# Tuning a minibinder against a DUF488 family protein

The target was a DUF488 family protein from Alcaligenaceae.

Target sequence: MVGRVFLDRIQNAIHHPAVDHPRVLTDRLWPRGLRKEALGDIQWYKEASPSTELRKVFHAGELDVPAFQIAYTKQLLSEASCLDPLLTLLNNGDITLLTATKDASTSYLSVLKAVLLDRATHRHNVKAP

Starting binder sequence: SLEERLREIEEDALKMLKNFLAFLRRVKAGQRSLDDIKIFLRFLRQRAAVIIRDLREALEEEENQ

The predicted pose of the binder on its target:
């Protein structure tokens, strides 16, 4: 059963009790000022985040938002095995993806969510014997 | 307030339009494949749906006051 994907800031999540589903920090860089003990049951999985090159060109203003969305989607499709741990969690229920970025819903997480859901739906739409 | 929410909705709509026009410019220049178009249109649809929902919710909340 394919779950839902929720998005939030890590700063919000660490102040709420554990929920009955996985919470995963996906940023490449460890959030400044966060102690590892504060994670609790939150997992850290950074391999699906935007590449260092893509982040650099986007923040330098060399890519606009549509170009970033296209490039990051293509990164995820070309390196599909990087999604496997997240897909495994999503196939077992709801998950929450977390970022330190100011607005999780307009961050790179919106692209990661869309690709994860598309991949999970395709796996379930393929008829098994 | 309603005025503050409408201002935020307007800002979001202007950002969406700016991104859409930038994307169309690339399409006109032959710089976007069919896959690129499918990818961007998914995000454009999602953004438009959020803006419409935000407007509906803002107006419904004002009516309930």
């Amino acid at each position: 059963m394919v779950g839902r994907v929720f998005l939030d800031r890590i700063q919000n999540a660490i102040h709420h009790p554990a929920v009955d589903h996985p919470r995963v920090l996906t940023d490449r860089l460890w959030p400044r000022g966060l102690r590892k003990e504060a994670l609790g049951d939150i997992q850290w999985y950074k391999e699906a985040s935007p590449s260092t090159e893509l982040r650099k060109v986007f923040h330098a203003g060399e890519l606009d938002v549509p170009a970033f969305q296209i490039a990051y989607t293509k990164q995820l499709l070309s390196e599909a095995s990087c999604l496997d741990p997240l897909l495994t969690l999503l196939n077992n229920g709801d998950i929450t993806l977390l970022t330190a970025t100011k607005d999780a819903s307009t961050s790179y997480l919106s692209v990661l969510k869309a690709v994860l859901l598309d991949r999970a739906t395709h796996r379930h739409n393929v008829k098994a014997p | 307030s309603l005025e503050e929410r409408l201002r935020e909705i307007e800002e979001d709509a202007l950002k969406m339009l700016k991104n859409f026009l930038a994307f169309l410019r690339r399409v006109k220049a032959g710089q976007r494949s069919l896959d690129d178009i499918k990818i961007f249109l998914r995000f454009l649809r999602q953004r438009a749906a959020v803006i419409i929902r935000d407007l509906r919710e803002a107006l419904e909340e004002e009516e309930n006051q």

All the structures and outcomes described here were predicted by computation, and none was measured.

## The binder's helices beside target P66, Q69 and I70

The first mutant of the binder, N19->E/F40->Y, was predicted to reduce affinity. Binder N19 had rested against target V65 and P66, whereas the glutamate kept only V65 and added a hydrogen bond to target Q69. The ring at binder position 40 moved from target P66 to I70, and the whole binder shifted. Leaving the proline, a good surface for an aromatic ring, may have cost more than the new contacts returned. The starting design remained the parent, the best design so far and the base for the next mutant.

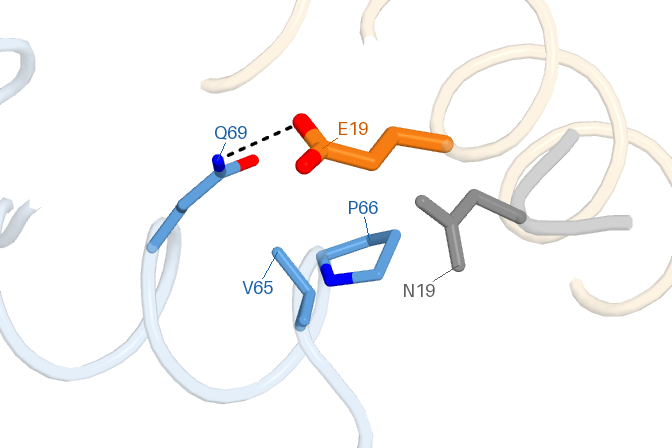
Binder N19->E beside target V65, P66 and Q69, with the old side chain in gray, the new one in orange and target residues in blue. Each close-up shows one of several predicted models, with close polar atoms joined by dashes; some don't hold up in repeat predictions, and the text doesn't count them.

The R32->L/I39->T/R56->E mutant was modelled as binding less strongly than the parent. In the binder's loop, R32 had leaned on target I70, which the leucine only grazed. Binder T39 kept the isoleucine's contacts with target I70 and T73 and added K74, while position 56 had no lasting partner before or after. The binder shifted here too, and its F23 came off target I70. No single substitution could be blamed, and none was kept.

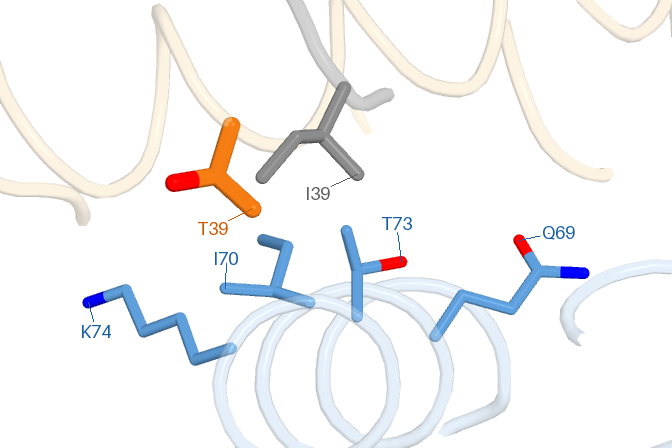
Binder I39->T beside target Q69, I70, T73 and K74.

Relative to the parent, I9->V/F40->Y/F43->Y strengthened the predicted association with the target. Binder position 9 made no steady contact in either form. Binder Y40 kept the phenylalanine's contact with target P66 and extended to Q69 and I70, while binder Y43 stayed on target Q69 and V111 but left A114. Both tyrosines formed hydrogen bonds to target Q69, and a shift in pose brought binder K15 to target D103, S105 and T106.

Tyrosine offers a flat ring for packing and a hydroxyl that can pair with a glutamine's amide, which plausibly suited this partly polar patch. Y40 had also appeared in the first mutant, so its surroundings probably mattered. This triple mutant became the parent.

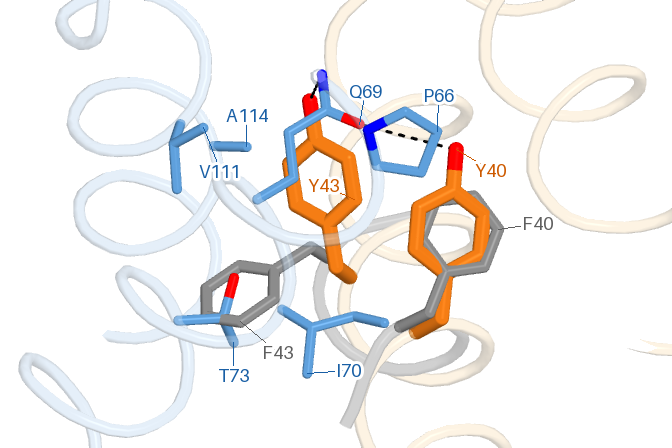
Binder F40->Y and F43->Y among target P66, Q69, I70, T73, V111 and A114, with the old binder laid onto the new pose.

## Around target D64 and K74

Against the target, R26->H/D36->I was predicted to perform far worse than the parent. Binder R26 had formed a salt bridge with target D64, and binder D36 had formed one with target K74 while touching I70. Histidine is shorter than arginine and mostly neutral, and isoleucine has no charge, so losing those pairings was a likely cause. The mutant could not be placed reliably on the target, which left its own contacts unknown.

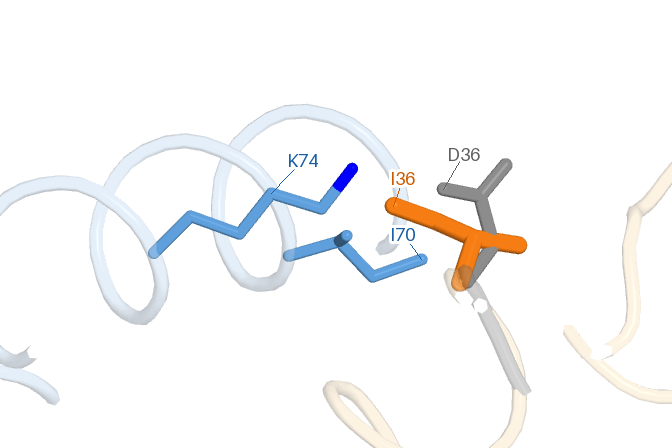
Binder D36->I near target I70 and K74, with the mutant laid onto the parent's pose.

With I39->T/E57->N adopted, the target was expected to be held more tightly. The contacts did not explain why: binder position 39 lay against target I70, T73 and K74 both before and after, and binder position 57 stayed against target R4. A small polar threonine may suit a site bordered by threonine and lysine, but it had also been part of an earlier losing mutant, and neither substitution was tested alone. Both were carried forward in the new parent.

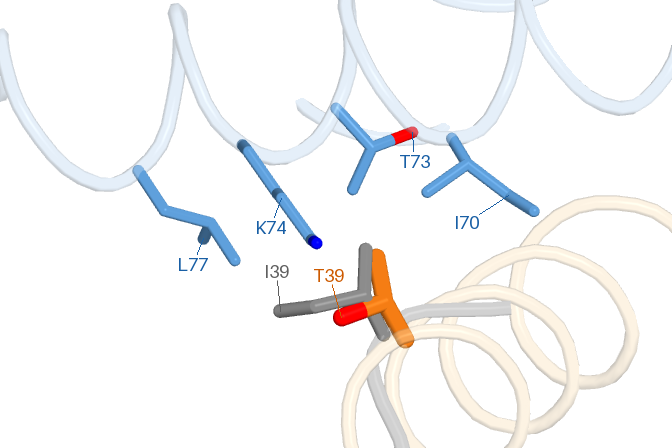
Binder I39->T beside target I70, T73, K74 and L77.

## The rings around target Q69

The prediction for R5->A/N19->Q/Y43->H was lower affinity. Binder R5 had only brushed target F6, and alanine found no regular partner. Binder Q19 kept the asparagine's contact with target V65 and gained a hydrogen bond to Q69. Binder H43 still lay on target Q69 and V111 but lacked the tyrosine's hydrogen bond, perhaps because its reach was shorter. The parent was retained.

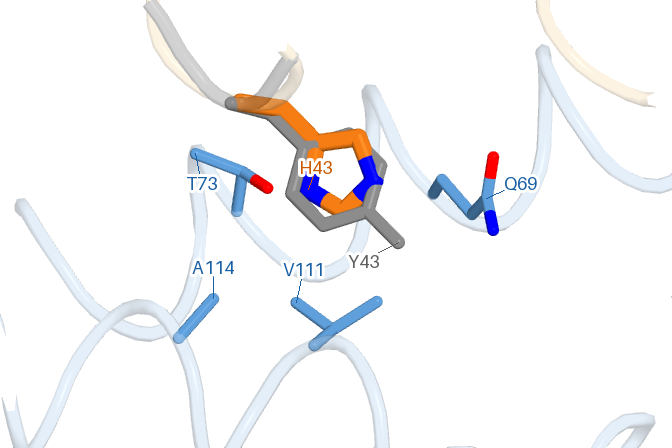
Binder Y43->H beside target Q69, T73, V111 and A114.

The D12->Q/Y40->R mutant was computed to bind far less strongly than the parent. Binder D12 had been at the fringe, just reaching target S105, whereas binder Y40 had covered target P66, Q69 and I70 and hydrogen-bonded to Q69. No trustworthy pose emerged for the mutant. Exchanging a central ring for a flexible, charged chain seemed the likelier cause, though the pair was not separated.

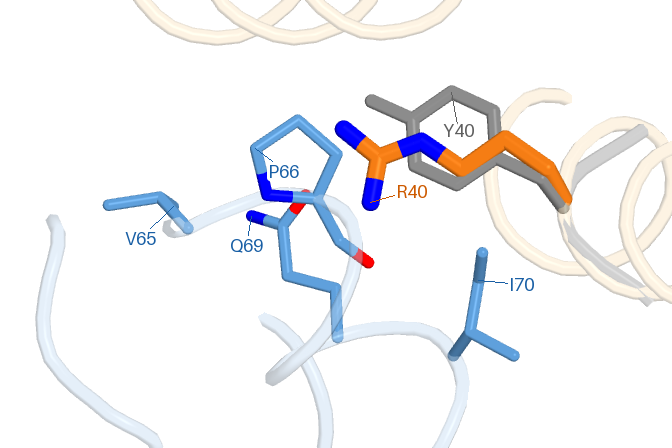
Binder Y40->R near target V65, P66, Q69 and I70, with the mutant laid onto the parent's pose.

## The target's P66 patch and N-terminus

Compared with the parent, F23->L/R53->Y greatly weakened the modelled association. Binder F23 had spanned target P66 and I70, but leucine reached only P66. Binder R53 had hydrogen-bonded to the backbone of target V2 and G3, a job that suits arginine's long chain and donor-rich tip, and tyrosine lay against target R4 instead. Either loss could have mattered, and a new hydrogen bond from binder R47 to target S110 did not rescue the mutant.

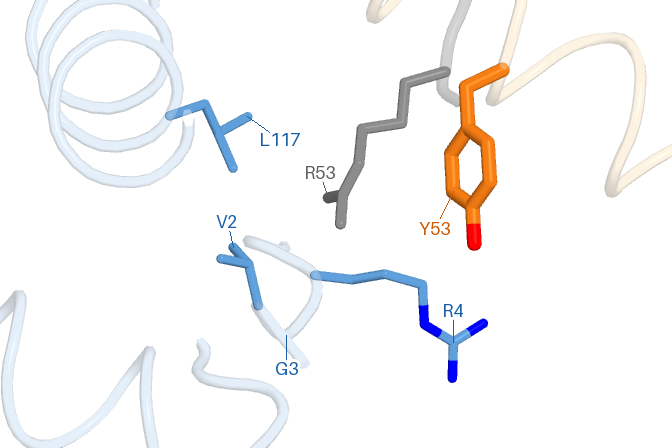
Binder R53->Y beside target V2, G3, R4 and L117.

The A22->P/Y43->I mutant performed worse than the parent in predicted binding. Binder A22 had touched target P66, and that contact vanished with proline, a residue that also tends to distort helices. Binder I43 sat against target Q69, I70 and T73, giving up V111 and the hydrogen bond to Q69. Binder Y40 lost its hold on target Q69 as well, which suggested that the tyrosines might help position each other.

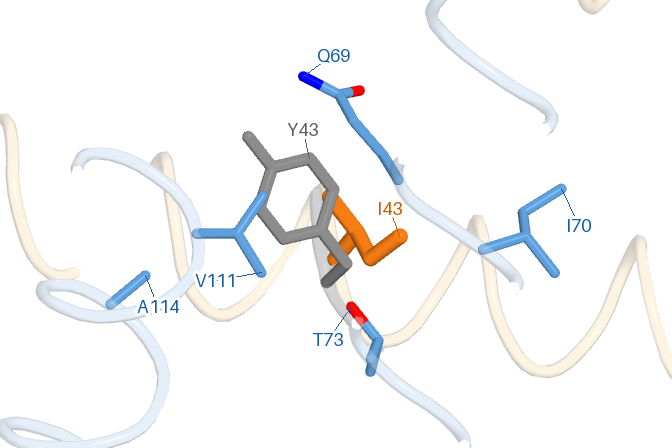
Binder Y43->I beside target Q69, I70, T73, V111 and A114.

Had R5->V/F23->Y been adopted, the predicted hold on the target would have been much weaker. Valine removed only the faint touch of binder R5 on target F6, and binder Y23 covered target P66 and I70 just as phenylalanine had. Elsewhere, binder D35 lost its salt bridge with target K74, and binder Y40 no longer packed against target Q69. The added hydroxyl may have fitted poorly in this nonpolar spot, although the contacts at the substituted positions did not explain so large a drop.

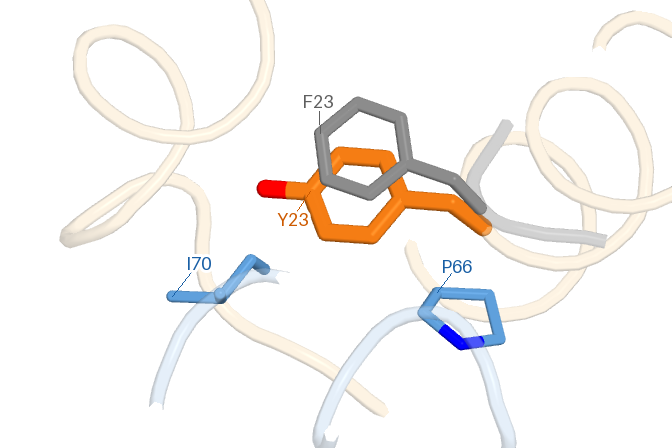
Binder F23->Y beside target P66 and I70.

Y40->I/R53->W was predicted to reduce affinity sharply. It removed both the binder ring that lay across target P66, Q69 and I70 and the binder arginine that bonded to the backbone of target V2 and G3. Isoleucine's side chain cannot hydrogen-bond, and tryptophan is a bulky, uncharged stand-in for arginine. With no dependable pose for the mutant, these remained chemical inferences, and the parent again stood.

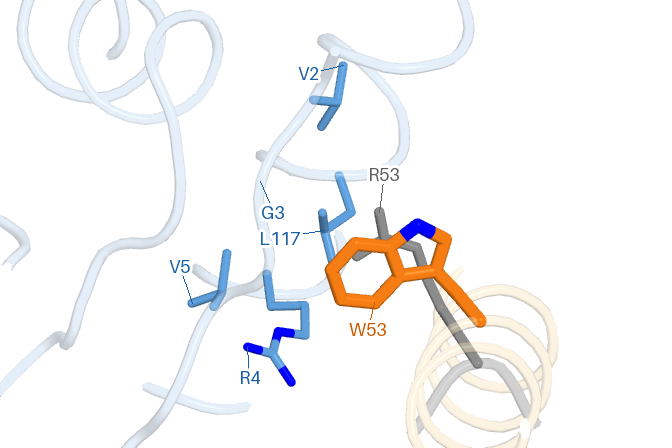
Binder R53->W near target V2, G3, R4, V5 and L117.

## Along the target helix from S110 to D118

The R26->Y/R47->Q mutant was expected to bind less strongly than the parent. Binder Y26 still touched target D64 but could not reproduce the arginine's salt bridge. Binder R47 had only skimmed target S105, S110 and A114, and glutamine skimmed the last two. The lost charge pair looked like the better explanation, in keeping with the earlier mutant that carried R26->H.

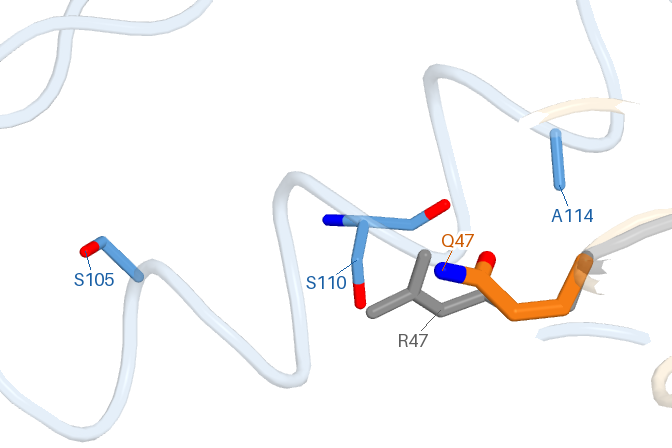
Binder R47->Q near target S105, S110 and A114.

Relative to the parent, Q46->M/V50->S strengthened the computed association. Binder Q46 had rested on target A114 and D118, with a hydrogen bond to D118. Methionine gave up that bond, kept both neighbors and added target V115. Binder V50 had touched target K113, A114 and L117, while the smaller serine touched only A114.

Farther away, binder N19 gained contact with target Q69, and binder Y43 with target T73. A flexible nonpolar chain may have suited the target's alanine and valine, or less bulk at position 50 may have let the helix settle. The substitutions went forward together in the new parent.

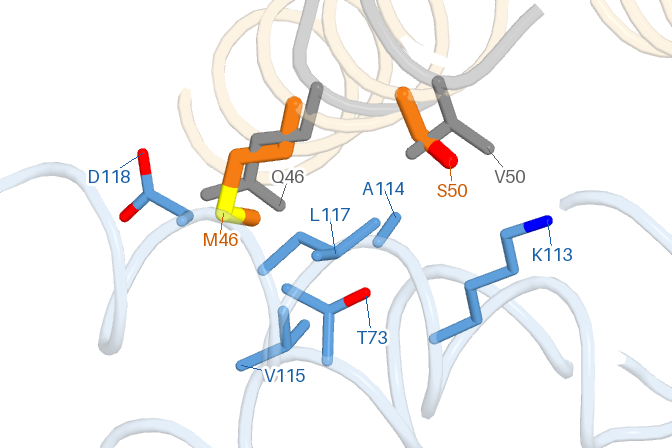
Binder Q46->M and V50->S beside target T73, K113, A114, V115, L117 and D118.

## The target surface from D64 to K74

Against the target, R26->K/R32->M/Y43->R was modelled as performing far worse than the parent. Binder K26 preserved the salt bridge with target D64 and also touched P66. Binder R32, which in this parent paired with target D64 too, became a methionine resting on target I70. Binder R43 kept a contact with target Q69 but lost the hydrogen bond, along with T73 and V111. Binder Y40 also lost its bond to target Q69, and binder F23 left target I70, so the damage appeared to be spread across the central patch.

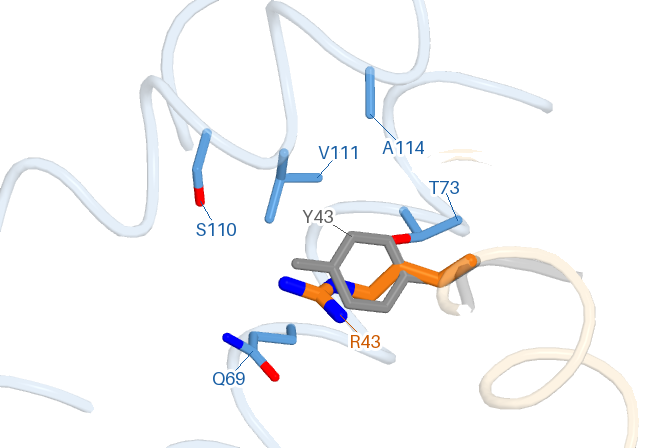
Binder Y43->R beside target Q69, T73, S110, V111 and A114.

With Y40->H/E61->N in place, the target was predicted to be held more weakly. Binder H40 still hydrogen-bonded to target Q69 and touched I70, but the smaller ring no longer packed against P66 or Q69, and binder Y43 lost its own bond to that glutamine. Near the binder's C-terminus, E61 had formed a salt bridge with target R4, which the neutral asparagine hardly reached. Both the reduced ring coverage and the missing charge could have contributed.

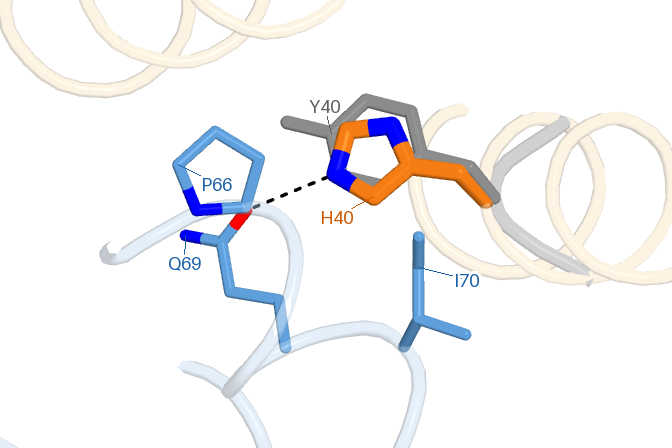
Binder Y40->H beside target P66, Q69 and I70.

The prediction for F23->I/T39->L was a large loss of affinity. Binder L39 touched the same target residues as threonine had: I70, T73 and K74. Binder I23, like the earlier leucine there, kept target P66 but missed I70. Binder N19, A22 and R32 also lost their respective contacts with target Q69, P66 and D64. An aliphatic chain may have been a poor match for the space that the phenyl ring filled, though a cost from L39 could not be excluded.

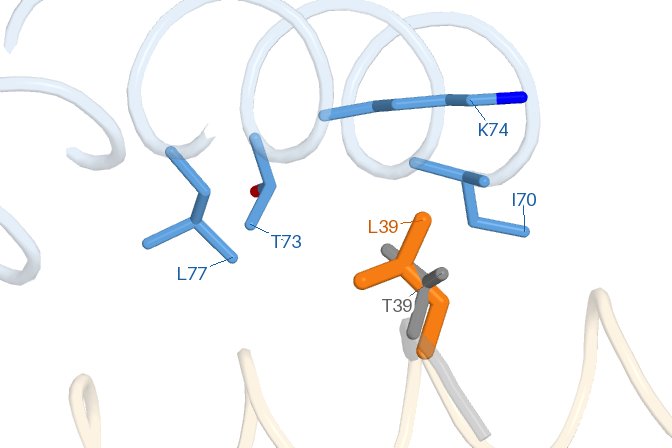
Binder T39->L beside target I70, T73, K74 and L77.

## The whole interface

The best design overall was the parent formed by adding Q46->M/V50->S. It carried I9->V/I39->T/F40->Y/F43->Y/Q46->M/V50->S/E57->N, had a confidently modelled interface, and was predicted to bind far better than the starting design.

Final binder sequence: SLEERLREVEEDALKMLKNFLAFLRRVKAGQRSLDDIKTYLRYLRMRAASIIRDLRNALEEEENQ

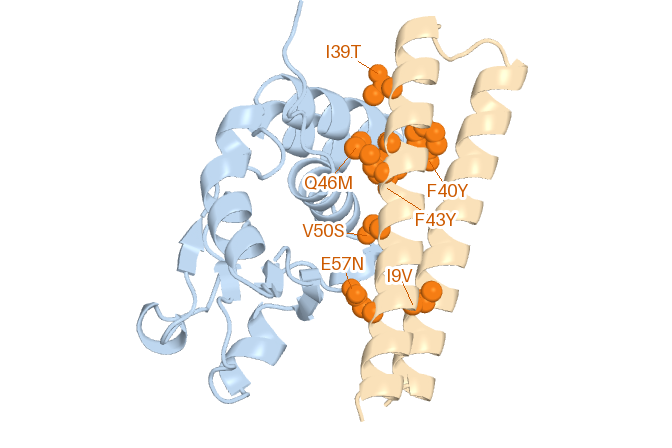
The final complex, with the target in pale blue, the binder in pale orange and the side chains that differ from the start as orange spheres.

The predictions favored an aromatic center over target P66, Q69 and I70. That meant tyrosines at binder positions 40 and 43, each packing against target Q69 and hydrogen-bonding to it, and a plain phenylalanine at binder position 23. Beside this center, the favored binder had a small polar threonine at 39, a flexible nonpolar methionine at 46 and a small serine at 50, although none of these was tested alone.

Around the rim, the predictions favored complementary charges: binder R26 and R32 at target D64, binder D35 and D36 at target K74, binder D54 at target K113, and binder E61 at target R4. Binder R53 added hydrogen bonds to the target's N-terminal backbone.

They disfavored mutants that replaced either tyrosine with histidine, isoleucine or arginine, put leucine, isoleucine or tyrosine at position 23, or placed a proline at position 22. They also went against removing the binder's charge at 26, 36 or 61 and exchanging R53 for an aromatic residue. Because substitutions always came in groups, the best-supported advice was the pattern that recurred most: keep binder F23, Y40 and Y43, and preserve the charged residues around them.